Substitutions in a nanobody directed at acylphosphatase

An arginine on one of the helices of acylphosphatase stood at the heart of the site, in the modelled grip of a 120-residue nanobody. Nearby lay a hydrophobic patch with a tryptophan, and a row of lysines. All structures and outcomes described here were computed, and none came from an experiment.

Target sequence: MKRVRVKIFGRVQGVFFRYNTRKIAERLGVKGWIRNCEDGSVEAVFEGEDKAVDKIIKWCHKGPSLAKVEKVDVEEEIYRGEFKDFRIVY

Starting nanobody: QVQLQESGGGLVQAGGSLRLSCAASGSTGYILTMGWYRQAPGKEREFVAGINLLGGTKYADSVKGRFTISRDNDTVYLQMNSLKPEDTAVYYCAADDDLFDLAPSSMAYWGQGTQVTVSS

The two are predicted to dock like this:
Amino acid sequence: MKRVRVKIFGRVQGVFFRYNTRKIAERLGVKGWIRNCEDGSVEAVFEGEDKAVDKIIKWCHKGPSLAKVEKVDVEEEIYRGEFKDFRIVY
Amino acid sequence: QVQLQESGGGLVQAGGSLRLSCAASGSTGYILTMGWYRQAPGKEREFVAGINLLGGTKYADSVKGRFTISRDNDTVYLQMNSLKPEDTAVYYCAADDDLFDLAPSSMAYWGQGTQVTVSS
């Protein structure tokens, strides 16, 4: 089990990034949240099994077909088990 | 421990159609991508078509416009139209836990294959 915070930079808003990330998270059993930031980036927190979290981070480096991901900052955090699902936050 | 079972192969005349099916069973929760591959006698196994969890599809150039991949949960289908003798091969279903990599060497699970023979 691990927890990460990611910040995704590039042309990453308005391209279905958050919707597709939730669909993948739900398939993998990854919990947490994802949001659009005012600076044009996307931020997320992922909690789950190590393999599942690693796979959703790999997804974040690619993104949906309309996205152009330029950089992904990944910060490992202490696992807390605090989420019941994966949500889009506004 | 994923098992893949293909069906739908057979003998067909050129210009005809076949529909292949592949059902995944077992521990399928990490399957994010499924695809079809083929191997003709004396040739290397090659990618034919793939589909991922998000509905993204990819086709080999040699089958574009003739073949259609679709997915219903953990079952994948390949509709093969306008078949040519060059399509004769053993067709394999494969599955993996990666969304994007469709290289044969990267696929984690394989079916036993089903023969497709296209006569002139």
């Amino acid at each position: 089990m691990k927890r990460v915070r990611v910040k995704i930079f590039g042309r990453v808003q308005g391209v279905f990034f958050r919707y597709n990330t939730r669909k993948i998270a739900e398939r993998l059993g990854v919990k947490g949240w994802i949001r659009n930031c005012e600076d044009g980036s996307v931020e997320a927190v992922f909690e789950g099994e190590d393999k599942a979290v690693d796979k959703i981070i790999k997804w974040c480096h690619k993104g949906p077909s309309l996205a152009k991901v330029e950089k992904v900052d990944v910060e490992e955090e202490i696992y807390r088990g605090e989420f019941k699902d994966f949500r889009i936050v506004y | 421990q994923v098992q893949l079972q293909e069906s739908g192969g057979g003998l067909v005349q050129a210009g005809g159609s076949l529909r292949l099916s592949c059902a995944a069973s077992g521990s399928t929760g990490y399957i994010l991508t499924m695809g079809w591959y083929r191997q003709a006698p004396g040739k290397e196994r090659e990618f034919v078509a793939g589909i991922n969890l998000l509905g993204g599809t990819k086709y080999a150039d040699s089958v574009k416009g003739r073949f259609t991949i679709s997915r219903d949960n953990d079952t994948v289908y390949l509709q093969m139209n306008s078949l040519k003798p060059e399509d004769t091969a053993v067709y394999y279903c494969a599955a993996d836990d990666d969304l994007f990599d469709l290289a044969p060497s990267s696929m984690a699970y394989w079916g036993q294959g089903t023969q497709v023979t296209v006569s002139s």

Residues are numbered sequentially along each chain, not by an antibody scheme. In the starting model, the target's Arg27 formed hydrogen bonds with the backbone of the binder's CDR1 and a salt bridge with its framework Asp74. CDR2 rested against the helix bearing that arginine, while CDR3 reached the target's Trp59 and the lysines near it. Each round altered the current lead, the best design up to that point, and was judged against it.

Round 1. Carrying L53D, the binder was predicted to interact far more weakly than the current lead. Its Leu53, in CDR2, had packed against the target's Ile24 and Arg27, whereas the aspartate variant had no reliable pose. An acid beside an arginine can look attractive, but the loss of nonpolar contact and the cost of stripping water from a carboxylate probably outweighed any attraction. Leucine stayed.

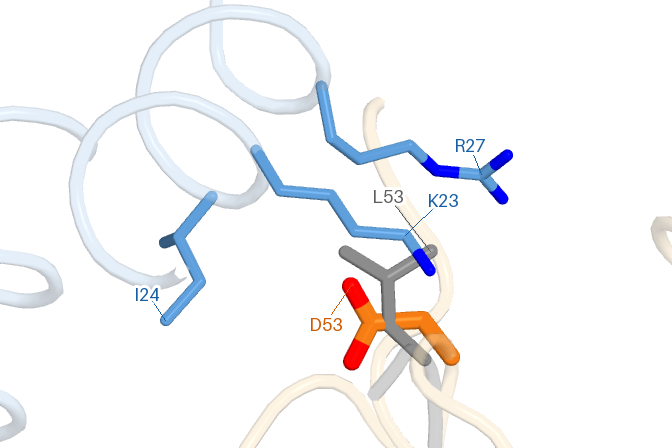
L53D laid onto the earlier design's pose near Lys23, Ile24 and Arg27, with the old side chain gray, the new one orange and target residues blue. Dashes in these pictures mark polar contacts in a single prediction; only those that persist from model to model count as bonds in the text.

Round 2. The pair D97I and F100M fell far short of the current lead in the predictions. In CDR3, Asp97 had formed salt bridges with the target's Lys51 and Lys55, and Phe100 had lain against the target's Trp59 and Lys62. The variant could not be placed with confidence. A charge and an aromatic ring had been removed together, so the blame could not be divided, and both substitutions were dropped.

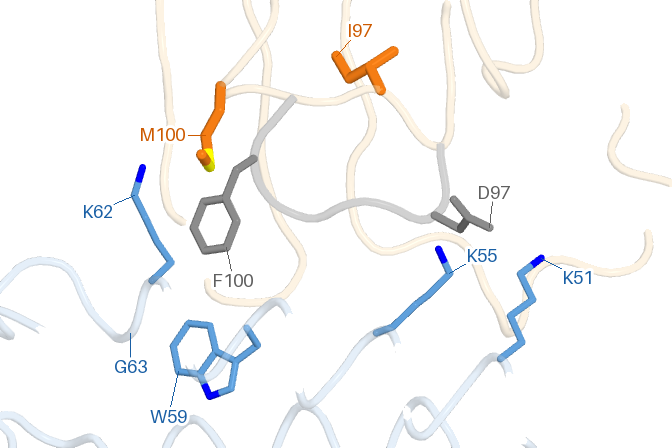
D97I and F100M laid onto the earlier design's pose near the target's Lys51, Lys55, Trp59 and Lys62.

Round 3. For the F100R variant, predicted affinity declined steeply. The binder's Phe100 had offered a flat, nonpolar face to the target's Trp59 and Lys62; with arginine, no dependable binding geometry emerged. Arginine can stack on tryptophan, but here it probably suffered from bringing positive charge to a lysine-rich surface. Phenylalanine was retained.

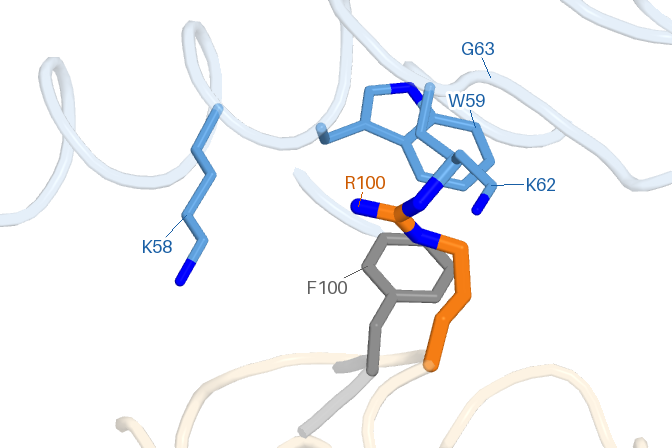
F100R beside the target's Lys58, Trp59 and Lys62.

Round 4. Upon I31V and L53I, the complex was predicted to form more readily. Val31 in CDR1 kept the backbone hydrogen bond that Ile31 had made to the target's Arg27, and Ile53, like leucine, packed against the target's Ile24 and Arg27. The new contact lay elsewhere, in a hydrogen bond from the binder's Tyr30 to the backbone of the target's Ala52. The loops may have settled differently, though neither substitution could be credited alone. Both entered the current lead.

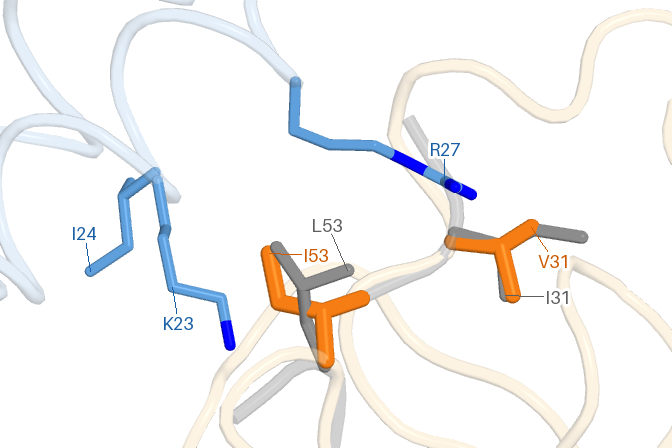
I31V and L53I with the target's Lys23, Ile24 and Arg27.

Round 5. With D96S, the modelled interaction was stronger than that of the current lead. Neither aspartate nor serine at this CDR3 position made steady contact with the target, so the contacts did not explain the gain. An effect on the loop's own conformation was one possibility. Ser96 was carried forward.

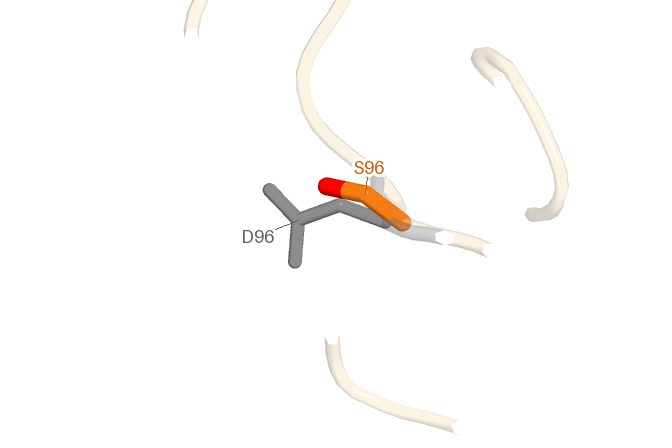
D96S, with no target residue close enough to be drawn.

Round 6. L54W badly underperformed the current lead in the calculations. Leu54 in CDR2 had nestled among the target's Asn20, Lys23, Ile24 and Trp59, and the tryptophan variant found no convincing pose. A space bordered so closely probably accommodated leucine but not a rigid double ring. The substitution was discarded.

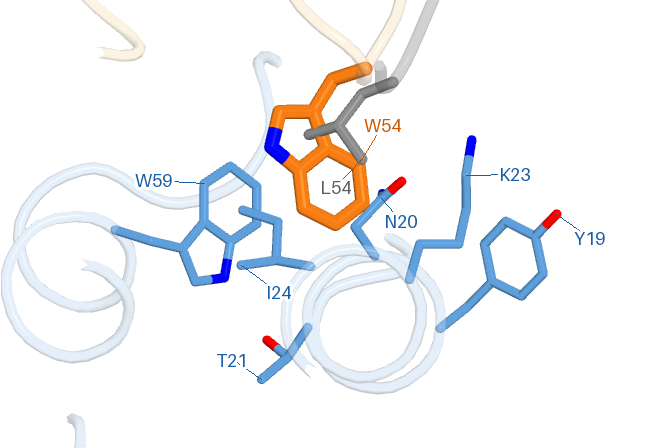
L54W among the target's Asn20, Lys23, Ile24 and Trp59.

Round 7. For the L99M variant, computed affinity held about steady. Leu99 in CDR3 was by then packing against the target's Ile24 and Trp59, and methionine touched the same residues. A flexible nonpolar chain of similar size apparently served this patch equally well. With nothing gained, the current lead kept leucine.

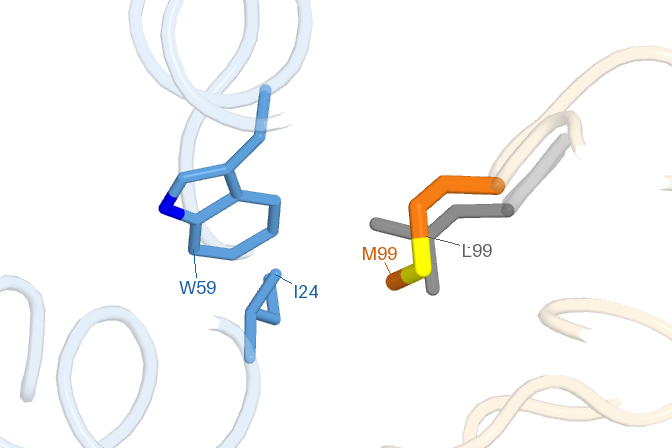
L99M next to the target's Ile24 and Trp59.

Round 8. Upon Y30F and I53L, the complex was expected to form less readily. The binder's Tyr30 had packed against the target's Leu28, Lys51, Ala52 and Lys55, with hydrogen bonds to the target's Glu49 and Ala52 backbone. Phenylalanine preserved the packing but, lacking the hydroxyl, lost those bonds. Leu53 met the target's Ile24 and Arg27 just as isoleucine had. The missing hydroxyl was the likelier cause, although the simultaneous reversion at position 53 left this unproven. Neither was adopted.

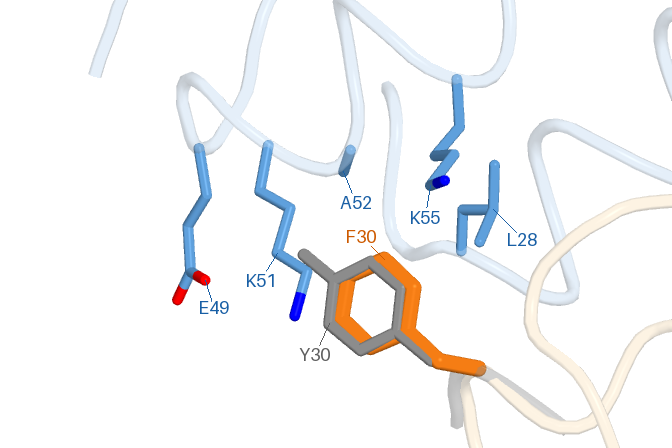
Y30F with the target's Leu28, Glu49, Lys51, Ala52 and Lys55.

Round 9. Bearing L32I, the binder engaged the target far more weakly than the current lead did, according to the model. Leu32 in CDR1 had only grazed the target's Arg27 and Leu28. Isoleucine packed against Leu28, but the binder's Tyr30 lost its hydrogen bond to the target's Ala52 backbone. Branching close to the main chain may have disturbed CDR1, so that closer local packing came at the loop's expense. Leu32 remained.

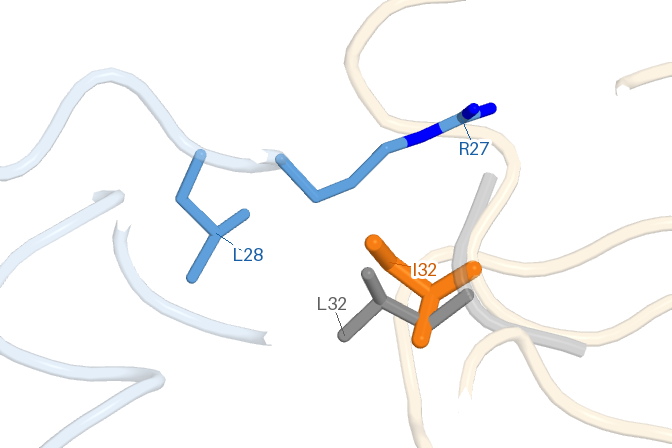
L32I beside the target's Arg27 and Leu28.

Round 10. G29K outperformed the current lead in predicted binding. The binder's Gly29, in CDR1, had contributed only a backbone hydrogen bond to the target's Arg27. Lysine kept it, packed against the target's Leu28, hydrogen-bonded to that residue's backbone and formed a salt bridge with the target's Glu49. Its long hydrocarbon stem and charged tip seemed well matched to a leucine with an acid nearby. Lys29 joined the current lead.

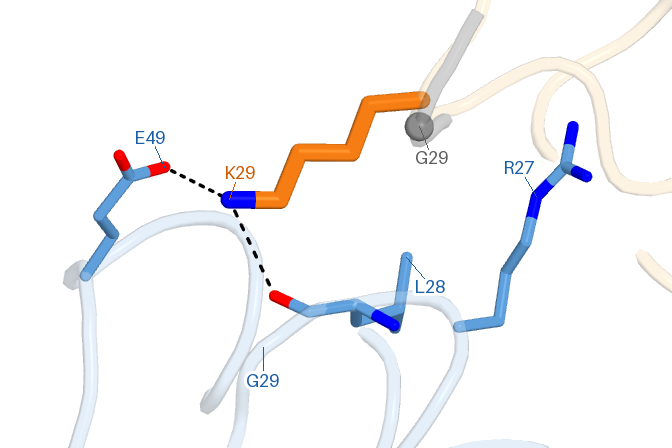
G29K in the binder, with the target's Arg27, Leu28, Gly29 and Glu49.

Round 11. For the Y30D variant, expected affinity dropped sharply. Aspartate formed a salt bridge with the target's Lys55 but surrendered the packing and hydrogen bonds of Tyr30. The binder's Lys29 also lost its contacts with the target's Leu28, and its Asp97 no longer paired with the target's Lys51. The new ion pair was evidently a poor exchange for a ring that may also have steadied its neighbors. Tyrosine was kept.

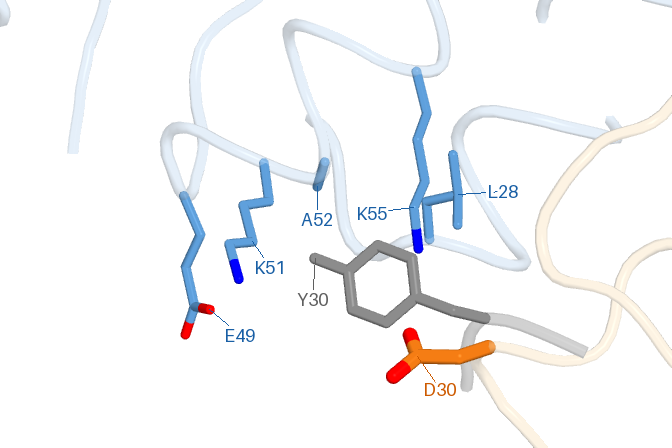
D30 from the Y30D substitution, near the target's Leu28, Glu49, Lys51, Ala52 and Lys55.

Round 12. With Y30N and D97A together, the modelled complex formed far less readily, and no trustworthy pose was obtained. The binder's Tyr30 and Asp97 had both engaged the target's Lys51 and Lys55, the former by packing and the latter largely by charge. Asparagine lacked the ring and alanine the carboxylate, so either could have been responsible. The current lead stood.

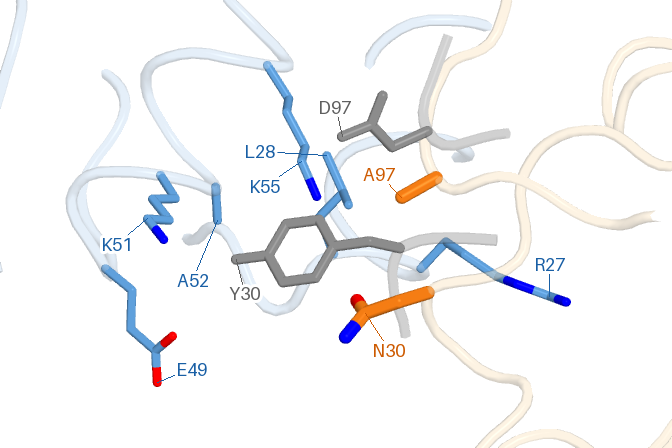
Y30N and D97A near the target's Leu28, Glu49, Lys51, Ala52 and Lys55.

Round 13. Carrying D97W, the binder made a predicted interaction far weaker than that of the current lead. Tryptophan packed against the target's Lys51 and Lys55 and kept the backbone hydrogen bond to Lys55, but the salt bridges of Asp97 were gone. In CDR1, Lys29 and Tyr30 lost their hydrogen bonds to the target's backbone. This single substitution suggested that nonpolar bulk could not replace the negative charge, in keeping with the paired substitutions that had introduced isoleucine and alanine. Asp97 stayed.

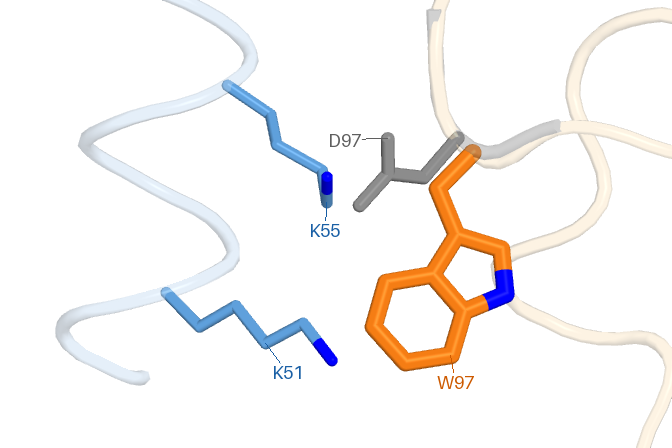
D97W with the target's Lys51 and Lys55.

Round 14. Y30E ranked far below the current lead in computed binding. Where the binder's Tyr30 had been closely packed and hydrogen-bonded, glutamate merely brushed the target's Lys55. The neighboring Lys29 lost its hold on the target's Leu28 and Glu49. A longer acid thus did not solve the problem seen with aspartate, again pointing to the missing ring. It was set aside.

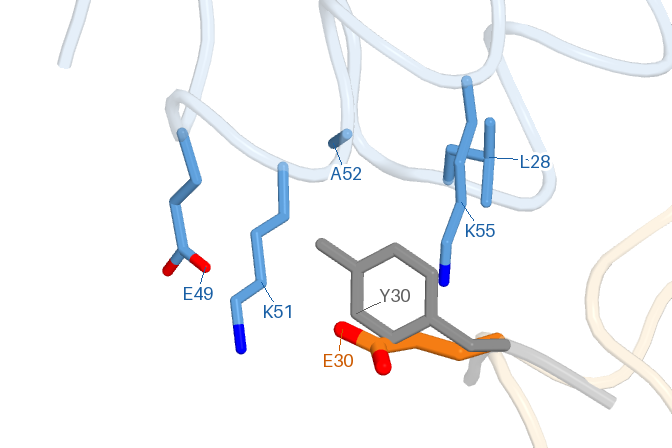
Y30E near the target's Leu28, Glu49, Lys51, Ala52 and Lys55.

Round 15. For the Y30R variant, modelled affinity declined greatly. The contacts of the binder's Tyr30 gave way to a complex with no well-defined pose. Arginine might have paired with the target's Glu49, but would also have faced the target's Lys51 and Lys55. Since both charges had fared poorly, the position appeared to need aromatic packing more than an ion pair. Tyr30 was left in place.

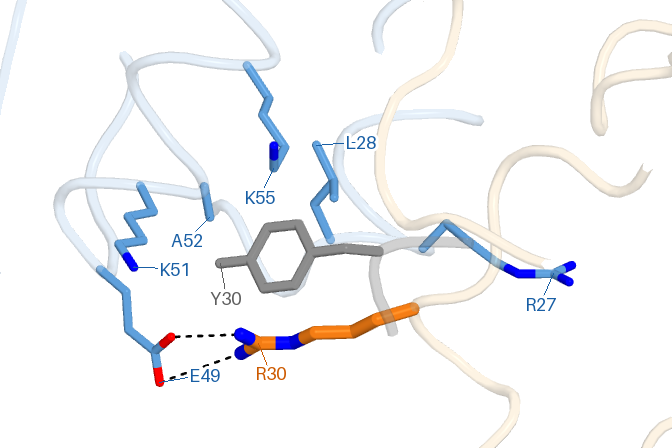
Y30R with the target's Arg27, Leu28, Glu49, Lys51, Ala52 and Lys55.

Round 16. Upon I53W and L99Y, the complex was predicted to form much less readily. The binder's Trp53 still touched the target's Arg27, and its Tyr99 the target's Trp59, but both lost the contact that their predecessors had made with the target's Ile24. The binder's Lys29 and Tyr30 also lost their hydrogen bonds to the target's backbone. An unfavorable approach between the framework's Arg71 and the target's Arg27 disappeared, without rescuing the design. One or both rings may have been too large to fit around Ile24, and neither was kept.

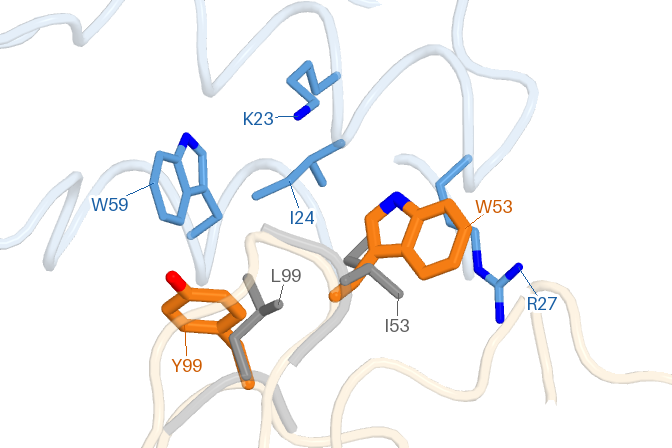
I53W and L99Y with the target's Lys23, Ile24, Arg27 and Trp59.

The best design overall was the one from round 10, carrying G29K, I31V, L53I and D96S. Its interface was modelled with confidence, and its predicted binding was far better than that of the starting nanobody.

Final nanobody: QVQLQESGGGLVQAGGSLRLSCAASGSTKYVLTMGWYRQAPGKEREFVAGINILGGTKYADSVKGRFTISRDNDTVYLQMNSLKPEDTAVYYCAASDDLFDLAPSSMAYWGQGTQVTVSS

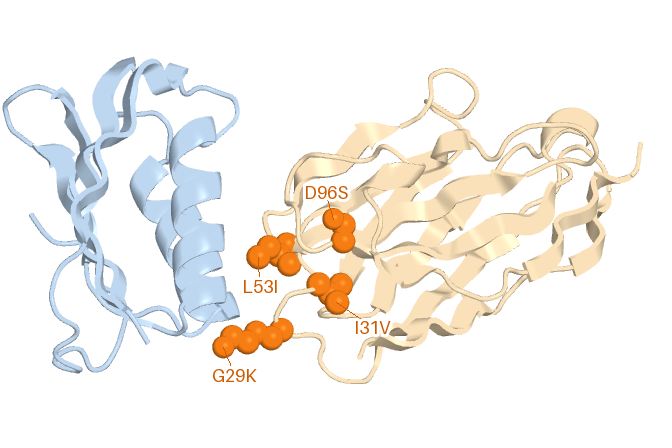
The whole final complex, with the target pale blue, the binder pale orange and the side chains that differ from the start as orange spheres.

The predictions favored a binder whose CDR1 backbone and Asp74 held the target's Arg27, with Lys29 reaching the target's Leu28 and Glu49. Position 30 called for an aromatic ring, preferably with the hydroxyl of tyrosine. The target's patch around Ile24 and Trp59 suited medium-sized nonpolar side chains: isoleucine or leucine at binder position 53, leucine at 54, and leucine or methionine at 99, with phenylalanine at 100 against Trp59 and Lys62. The target's Lys51 and Lys55 favored an acid at binder position 97, while Asp98, never varied, paired with the target's Lys58. Serine was preferred to aspartate at 96 despite making no steady contact. The models argued against trading packed side chains for charged ones at 30, 53 or 100, against isoleucine at 32 or tryptophan at 97, and against crowding large rings around the target's Ile24.